A binder to this site on Theileria peptidyl-tRNA hydrolase has to cover exposed leucines while satisfying the histidines, threonines and lysines scattered among them, across helices, strands and loops. The binder here is a nanobody. Every structure and outcome below comes from a computational model and is plausible but untested by experiment.

Target sequence: MESEFVDLTQYVILREDLQTDGKPWPRGALIAQACHACISVNSLYNSDEGVIKYTSFENLPNLRTVVLSVENESSLLDYHKVLTNNLIKSHLFTEKPENIVTCLATVPIDKRKVGSLLKKLKTFK

Starting nanobody: EVQLVESGGGVVQPGGSLRLSCVASRIIFRRSEWAWYRQTPGNQRDWLATITNDGLEVYADSVKGRFTVSRDNAKNTVYLQMNSLRPEDTALYYCRDLVRDYWGQGTLVTVSS

The predicted pose of the binder on its target:
């Protein structure tokens, strides 16, 4: 029987300005941040209905992750405010040992609930 | 049964300080992230601060530098230290378990001369 979980999307918002000593972080480090944020939010919010449905065996062929960009930490925290004020669950990921807030991930969610809130953001390139 | 109980609200003069507490059951407190909100009559609840599972503190611009969120895992308590209070800080203050989406009953803060 086919799964009906295809409409859930997990959003990551990742900073464009991550660098060490003036050198941008390599792409692999940026990809790792998105992975960490998604794993962290799914583990922390493991009782959330969207998380349960998204990570179910039936939904594994239908995973959808959208990675969006923001300029800096201040903009990232502004989006944390927007999401939290609109009762959308998310997790801010902090890279250790540097203690740098790099990104956030929402729980998997119907894109119609977040569309207008994240409308201005471009995909991370 | 899940209970979040805020306390510490009261009447204070402008420039004063208050410390709000939010006590959670031991089961709720573990592995959670917490936020404080406030609400004035006729308006939506407005987010003030978040403290994450690993201790990151995030603040709304309206309270940054005046309010401090903290947590004490041994007491299953989240705090909001409010300094330099202004009349516009008058509101009903709520704590929220972000992970489980539970809210307390609110504690009233009144800032008036």
């Amino acid at each position: 029987m086919e799964s009906e979980f295809v409409d859930l999307t997990q959003y990551v918002i990742l900073r464009e300005d991550l660098q060490t000593d003036g050198k941008p972080w390599p792409r692999g480090a940026l990809i790792a941040q998105a992975c960490h944020a998604c794993i962290s939010v799914n583990s922390l919010y493991n009782s959330d209905e969207g998380v349960i449905k998204y990570t179910s065996f039936e939904n594994l062929p239908n995973l959808r992750t959208v990675v969006l960009s923001v300029e800096n930490e201040s903009s990232l925290l502004d989006y944390h405010k927007v999401l939290t004020n609109n009762l959308i669950k998310s997790h801010l990921f902090t890279e250790k040992p540097e203690n740098i807030v790099t990104c956030l991930a929402t729980v998997p969610i119907d894109k119609r609930k977040v569309g207008s809130l994240l409308k201005k953001l471009k995909t991370f390139k | 049964e899940v209970q979040l109980v805020e306390s510490g609200g009261g009447v204070v003069q402008p420039g004063g300080s208050l410390r709000l507490s939010c006590v959670a059951s031991r089961i709720i407190f573990r592995r959670s992230e917490w936020a404080w909100y406030r609400q004035t009559p006729g308006n939506q609840r407005d987010w003030l601060a978040t403290i994450t599972n690993d201790g990151l503190e995030v603040y709304a611009d309206s309270v940054k530098g005046r309010f401090t969120v903290s947590r004490d895992n041994a007491k299953n308590t989240v705090y909001l230290q409010m300094n330099s209070l202004r009349p516009e800080d008058t509101a009903l203050y709520y704590c929220r378990d972000l992970v489980r989406d539970y809210w307390g009953q609110g504690t009233l803060v009144t800032v008036s001369s």

Numbering is sequential along each chain, without an antibody scheme. At the start, the binder's CDR1 Glu33 hydrogen-bonds to target Tyr45 and His91, while framework Tyr37 and Trp47 meet the target helix carrying His80 and Thr84. CDR2 reaches that helix and the neighbouring strands, and CDR3 lies against target Leu44, Tyr45 and Leu87. All edits are in the binder. Each design is built on and compared with the reference, the best design so far.

With p.Leu56Thr and p.Leu98Val, predicted affinity is lower. Binder Leu56 covers target Leu92 and Val101, whereas threonine meets target Thr94 and hydrogen-bonds to Lys96. Binder position 98 stays peripheral. The nanobody shifts, and its Thr50 loses a hydrogen bond to target His80; new polar contacts apparently do not compensate.

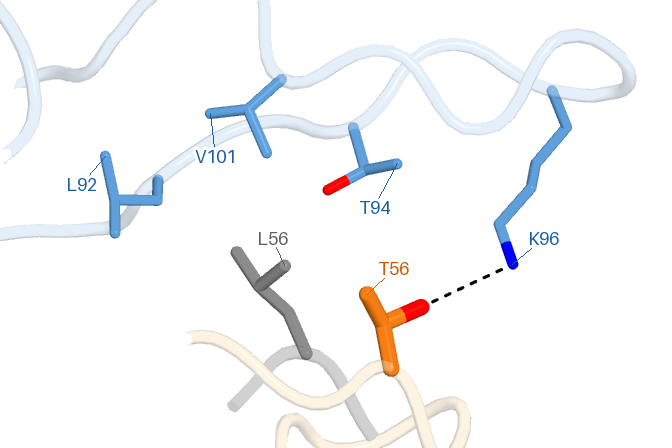
The p.Leu56Thr edit, old side chain gray and new orange, with target Leu92, Thr94, Lys96 and Val101 in blue. Throughout, dashed lines are the polar contacts of just the one model drawn; a bond that most other predictions lack is treated as absent in the text.

The pair p.Asn53Leu and p.Leu56Arg is predicted to be very harmful. The original residues rest on target Leu44, Leu92 and Val101, and the edited nanobody cannot be placed reliably. A charged arginine may suit that nonpolar surface poorly.

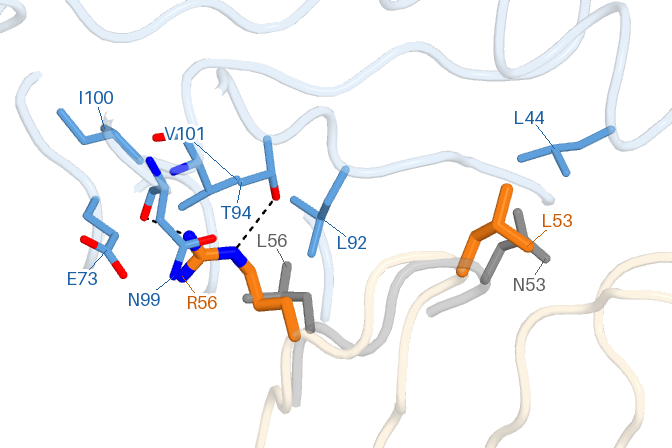
Edits p.Leu56Arg and p.Asn53Leu with target Leu44, Leu92 and Val101.

Combining p.Asp54Leu with p.Arg96Ile lowers predicted affinity. Binder Arg96 lies against target Leu87, but the shorter isoleucine finds no lasting partner, and binder position 54 remains marginal. The hydrogen bond to target His80 also goes, and these losses seem to outweigh a new salt bridge from binder Asp101 to target Lys89.

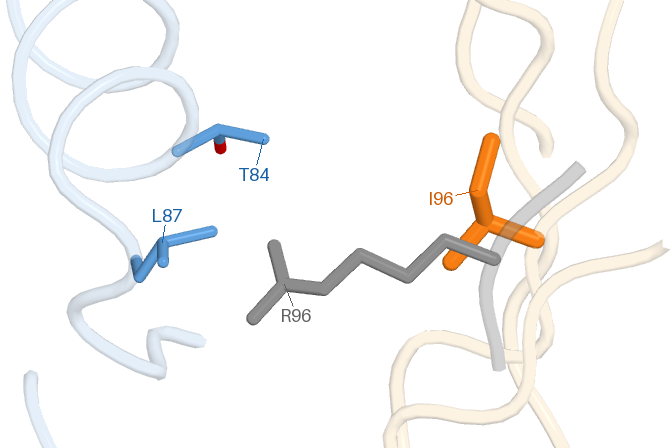
The p.Arg96Ile edit with target Thr84 and Leu87.

For p.Val58Ile with p.Leu98His, predicted affinity is much lower. Binder Val58 sits on target Leu77, while binder Leu98 only grazes target Tyr45, Thr84 and Lys89. No dependable arrangement emerges afterwards, so contacts cannot explain the loss.

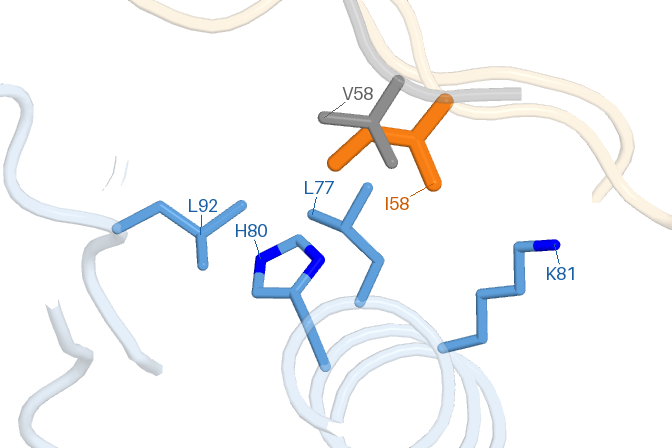
The p.Val58Ile edit among target Leu77, His80, Lys81 and Leu92.

Together, p.Thr50Ser and p.Asp101Tyr are predicted to be strongly harmful. Binder Thr50 both touches and hydrogen-bonds to target His80; serine keeps the hydroxyl but lacks the methyl. Tyrosine replaces a negative charge near target Lys89 with bulk. Either could matter, but the new geometry is uncertain.

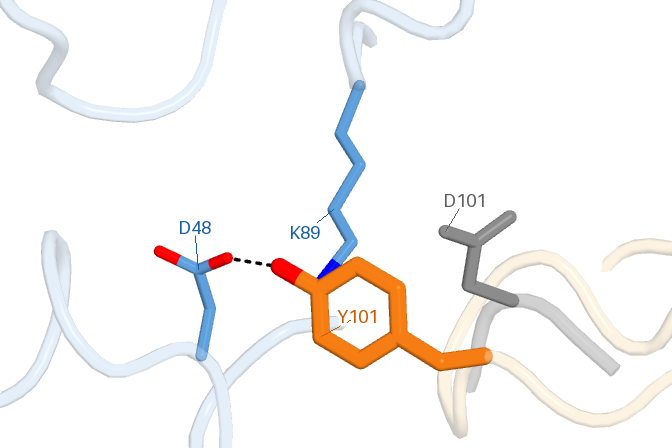
The p.Asp101Tyr edit with target Asp48 and Lys89.

A design carrying p.Thr50Leu and p.Val99Tyr has far lower predicted affinity. Leucine cannot hydrogen-bond to target His80, and tyrosine may crowd target Leu44 and Tyr45, where valine fits. Without a reliable complex, both explanations remain inferences.

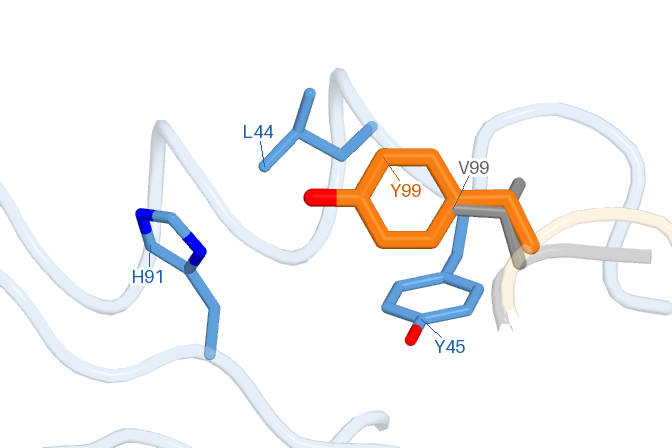
The p.Val99Tyr edit beside target Leu44, Tyr45 and His91.

After p.Asp54Asn and p.Leu98Glu, predicted affinity is much lower. Both positions stay at the fringe, yet binder Thr50 loses its bond to target His80 and binder Arg96 leaves target Leu87. Salt bridges form elsewhere to target Lys81 and Lys89, but such pairs often contribute little when exposed to water.

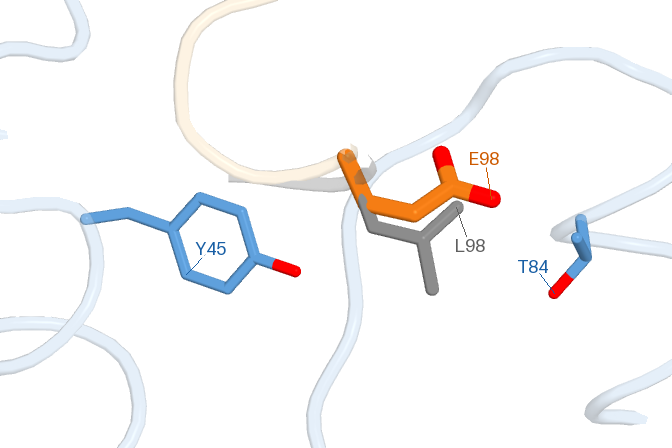
The p.Leu98Glu edit with target Tyr45 and Thr84.

Pairing p.Ser32Tyr with p.Leu56Ile is predicted to be very harmful. A large ring replaces a serine that skims target Leu44, and isoleucine changes the branching against target Leu92 and Val101. Poor shape fit is possible, though the model settles on no trustworthy placement.

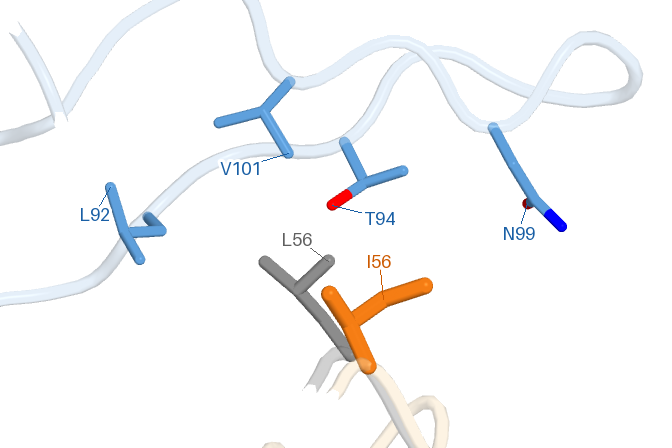
The p.Leu56Ile edit near target Leu92, Thr94 and Val101.

Edits p.Asn53Arg and p.Arg96Val give far lower predicted affinity. One puts charge beside target Leu44, and the other shortens the side chain that reaches target Leu87. The resulting complex is too uncertain to show which matters.

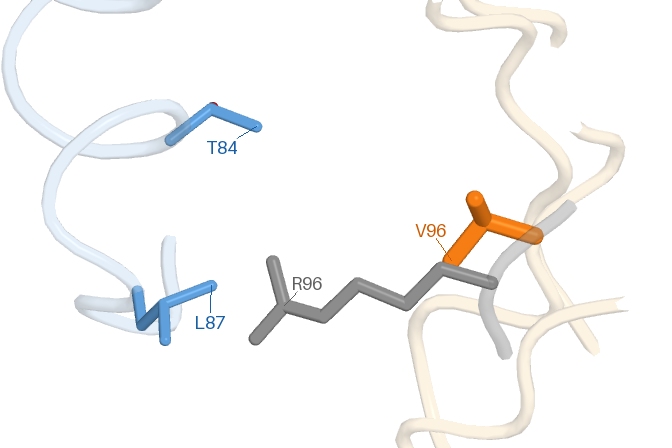
The p.Arg96Val edit with target Thr84 and Leu87.

The combination of p.Asp54Glu and p.Val99Ala is predicted to be harmless, with no gain, and is not kept. Glutamate stays peripheral, while alanine retains target Tyr45 but gives up Leu44. Binder Leu98 settles against target Tyr45, perhaps offsetting reduced contact with target Leu44 and Leu87.

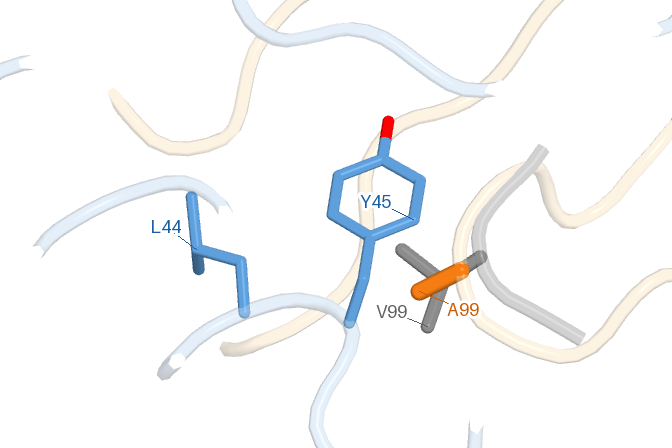
The p.Val99Ala edit beside target Leu44 and Tyr45.

With p.Leu98Asp and p.Asp101Glu, predicted affinity is much lower. Both original residues only brush the target around Lys89, and their replacements cannot be located with confidence. Another carboxylate in CDR3 may be costly to strip of water.

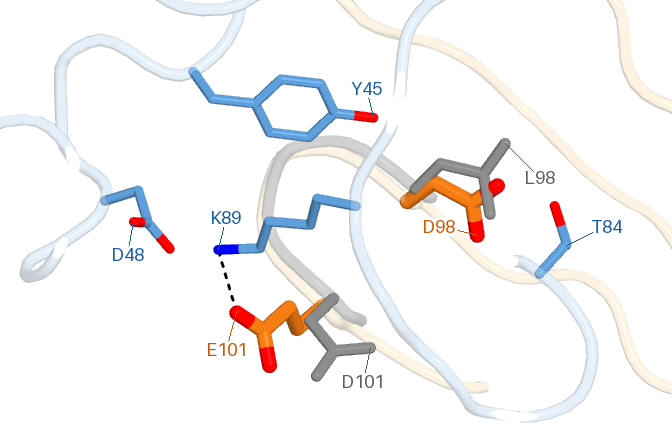
Edits p.Asp101Glu and p.Leu98Asp with target Tyr45, Asp48, Thr84 and Lys89.

Introducing p.Leu56Val and p.Leu98Ala is predicted to be harmful. The shorter valine loses target Leu92 and hardly reaches Thr94 and Val101, while alanine remains at the edge. The bond to target His80 also disappears. Poorer coverage of the strands is a plausible cause, and the starting nanobody remains the reference.

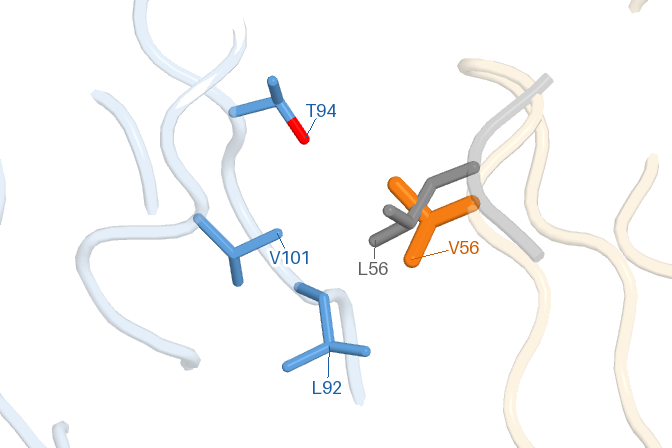
The p.Leu56Val edit with target Leu92, Thr94 and Val101.

With p.Arg31Lys and p.Asn53Tyr, predicted affinity is higher. Binder Asn53 rests on target Leu44, whereas tyrosine lies against target His91, a suitable partner for an aromatic ring. Lysine, like arginine, only skims target Leu44. The tyrosine is the likelier contributor, although it is not tested alone. Both edits enter the reference.

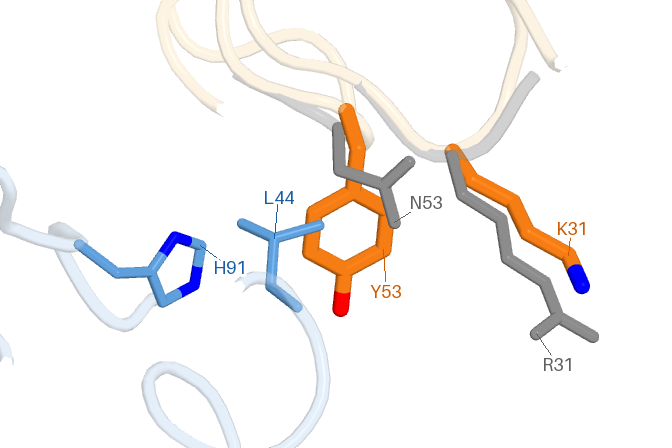
Edits p.Asn53Tyr and p.Arg31Lys with target Leu44 and His91.

Adding p.Asp54Gln and p.Val99Ile lowers predicted affinity. Unlike the peripheral aspartate, binder Gln54 contacts target Phe93 and hydrogen-bonds with Thr94 and Lys96, while isoleucine keeps valine's partners, target Leu44 and Tyr45. These contacts do not explain the decline, though binder Asp61 now approaches target Asp78 and may be repelled. Neither edit is retained.

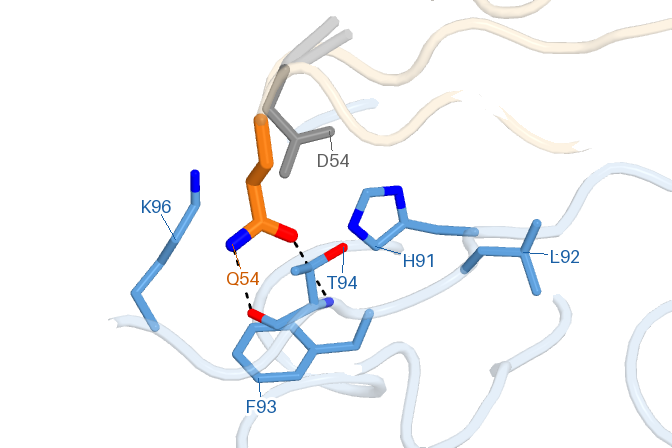
The p.Asp54Gln edit near target Phe93, Thr94 and Lys96.

The pair p.Thr52Ser and p.Val58Tyr is predicted to be helpful. In the reference, binder Val58 touches target Leu77 and His80. Tyrosine spans target Leu77, Leu92 and Val101 and hydrogen-bonds to Thr94, its ring and hydroxyl apparently matching this mixed surface. It takes over target Leu92 from binder Leu56, and binder Asp46 gains a salt bridge to target Lys81. Binder position 52 has no persistent contact either way, but an indirect contribution is possible. Both edits are carried forward.

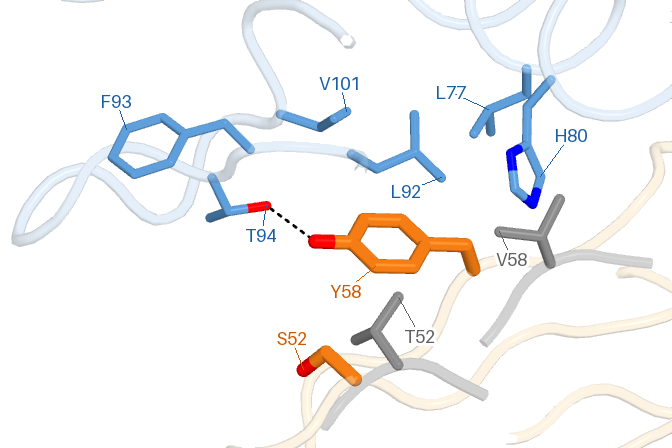
Edits p.Val58Tyr and p.Thr52Ser with target Leu77, Leu92, Thr94 and Val101.

When p.Ile28Asp and p.Leu56Val are added, predicted affinity is higher. Binder position 28 stays off the interface, and valine keeps leucine's contact with target Thr94. Binder Tyr58 gains a hydrogen bond to the backbone of target Leu92. The same valine appears in an earlier, less favorable design; perhaps it fits now because tyrosine covers the hydrophobic patch, although the accompanying edits also differ. This design becomes the reference.

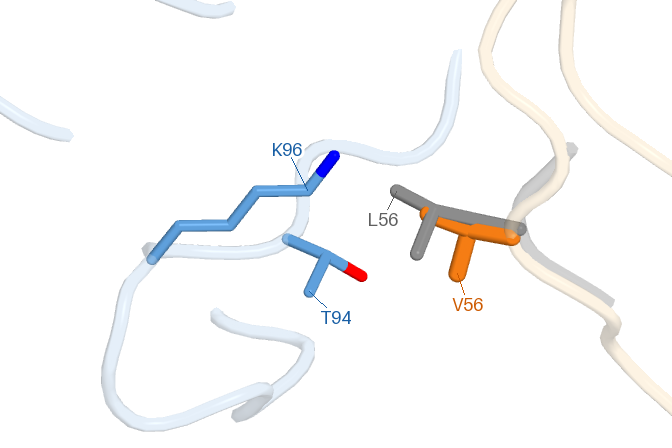
The p.Leu56Val edit with target Thr94 and Lys96.

Together, p.Thr50Phe and p.Val56Ile are predicted to be very harmful. Phenylalanine touches target His80 but cannot hydrogen-bond to it, while isoleucine still meets target Thr94. Binder Tyr37 and Asp46 lose their hold on target Thr84 and Lys81, suggesting that the ring pushes the framework off the helix. The reference stands.

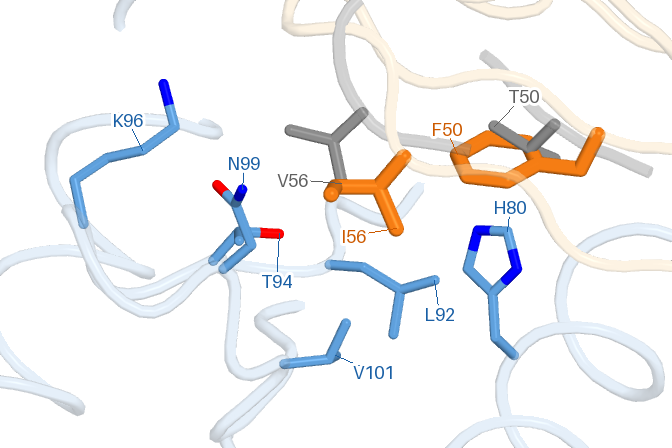
Edits p.Val56Ile and p.Thr50Phe with target His80, Leu92 and Thr94.

With p.Asp54Gln and p.Tyr59Leu, predicted affinity is essentially unchanged. Binder Asp54 by now forms a salt bridge with target Lys96, which glutamine forfeits, so that pairing probably adds little. Either residue at binder position 59 only grazes target Leu77. The edits are not adopted.

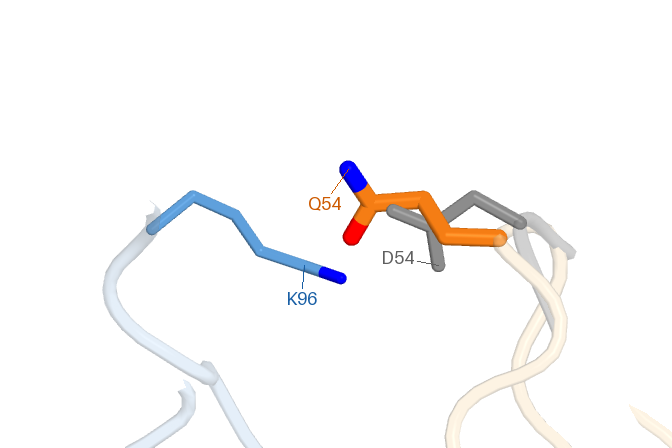
The p.Asp54Gln edit with target Lys96.

The best design overall carries p.Ile28Asp, p.Arg31Lys, p.Thr52Ser, p.Asn53Tyr, p.Leu56Val and p.Val58Tyr. Its predicted affinity is much higher than the starting nanobody's, and its interface is modelled with confidence.

Final sequence: EVQLVESGGGVVQPGGSLRLSCVASRIDFRKSEWAWYRQTPGNQRDWLATISYDGVEYYADSVKGRFTVSRDNAKNTVYLQMNSLRPEDTALYYCRDLVRDYWGQGTLVTVSS

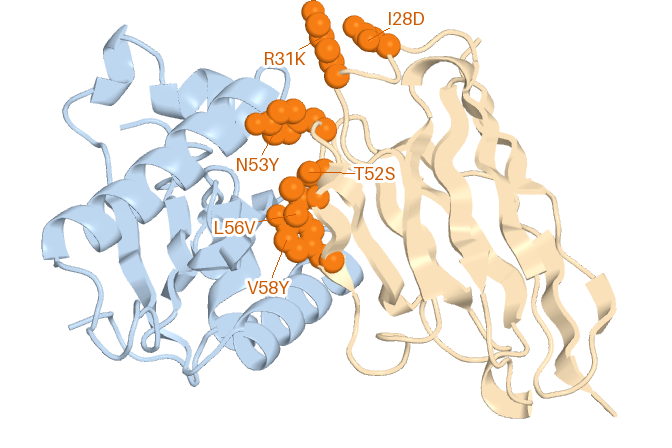
The final complex, target pale blue and binder pale orange, with side chains that differ from the start as orange spheres.

For this target, the predictions favor tyrosines in CDR2: binder Tyr53 over target Leu44 and His91, and binder Tyr58 across target Leu77, Leu92 and Val101, with its hydroxyl near Thr94. Alongside the latter, a compact valine suits binder position 56. Because edits come in pairs, these individual preferences are inferred.

The predictions also favor keeping the grip on the helix, with small, polar binder Thr50 at target His80, and framework Tyr37, Asp46 and Trp47 around target Lys81, Thr84 and Asn85. Binder Glu33 and Arg96 supply hydrogen bonds to target His91 and Thr84, respectively, and a small nonpolar residue at binder position 99 suits target Tyr45. Designs fare worse when they replace binder Thr50 or Arg96, enlarge Val99, put arginine at 53 or 56, or alter Leu98, so these are best avoided. An added salt bridge or hydrogen bond at the rim is not enough to expect higher affinity.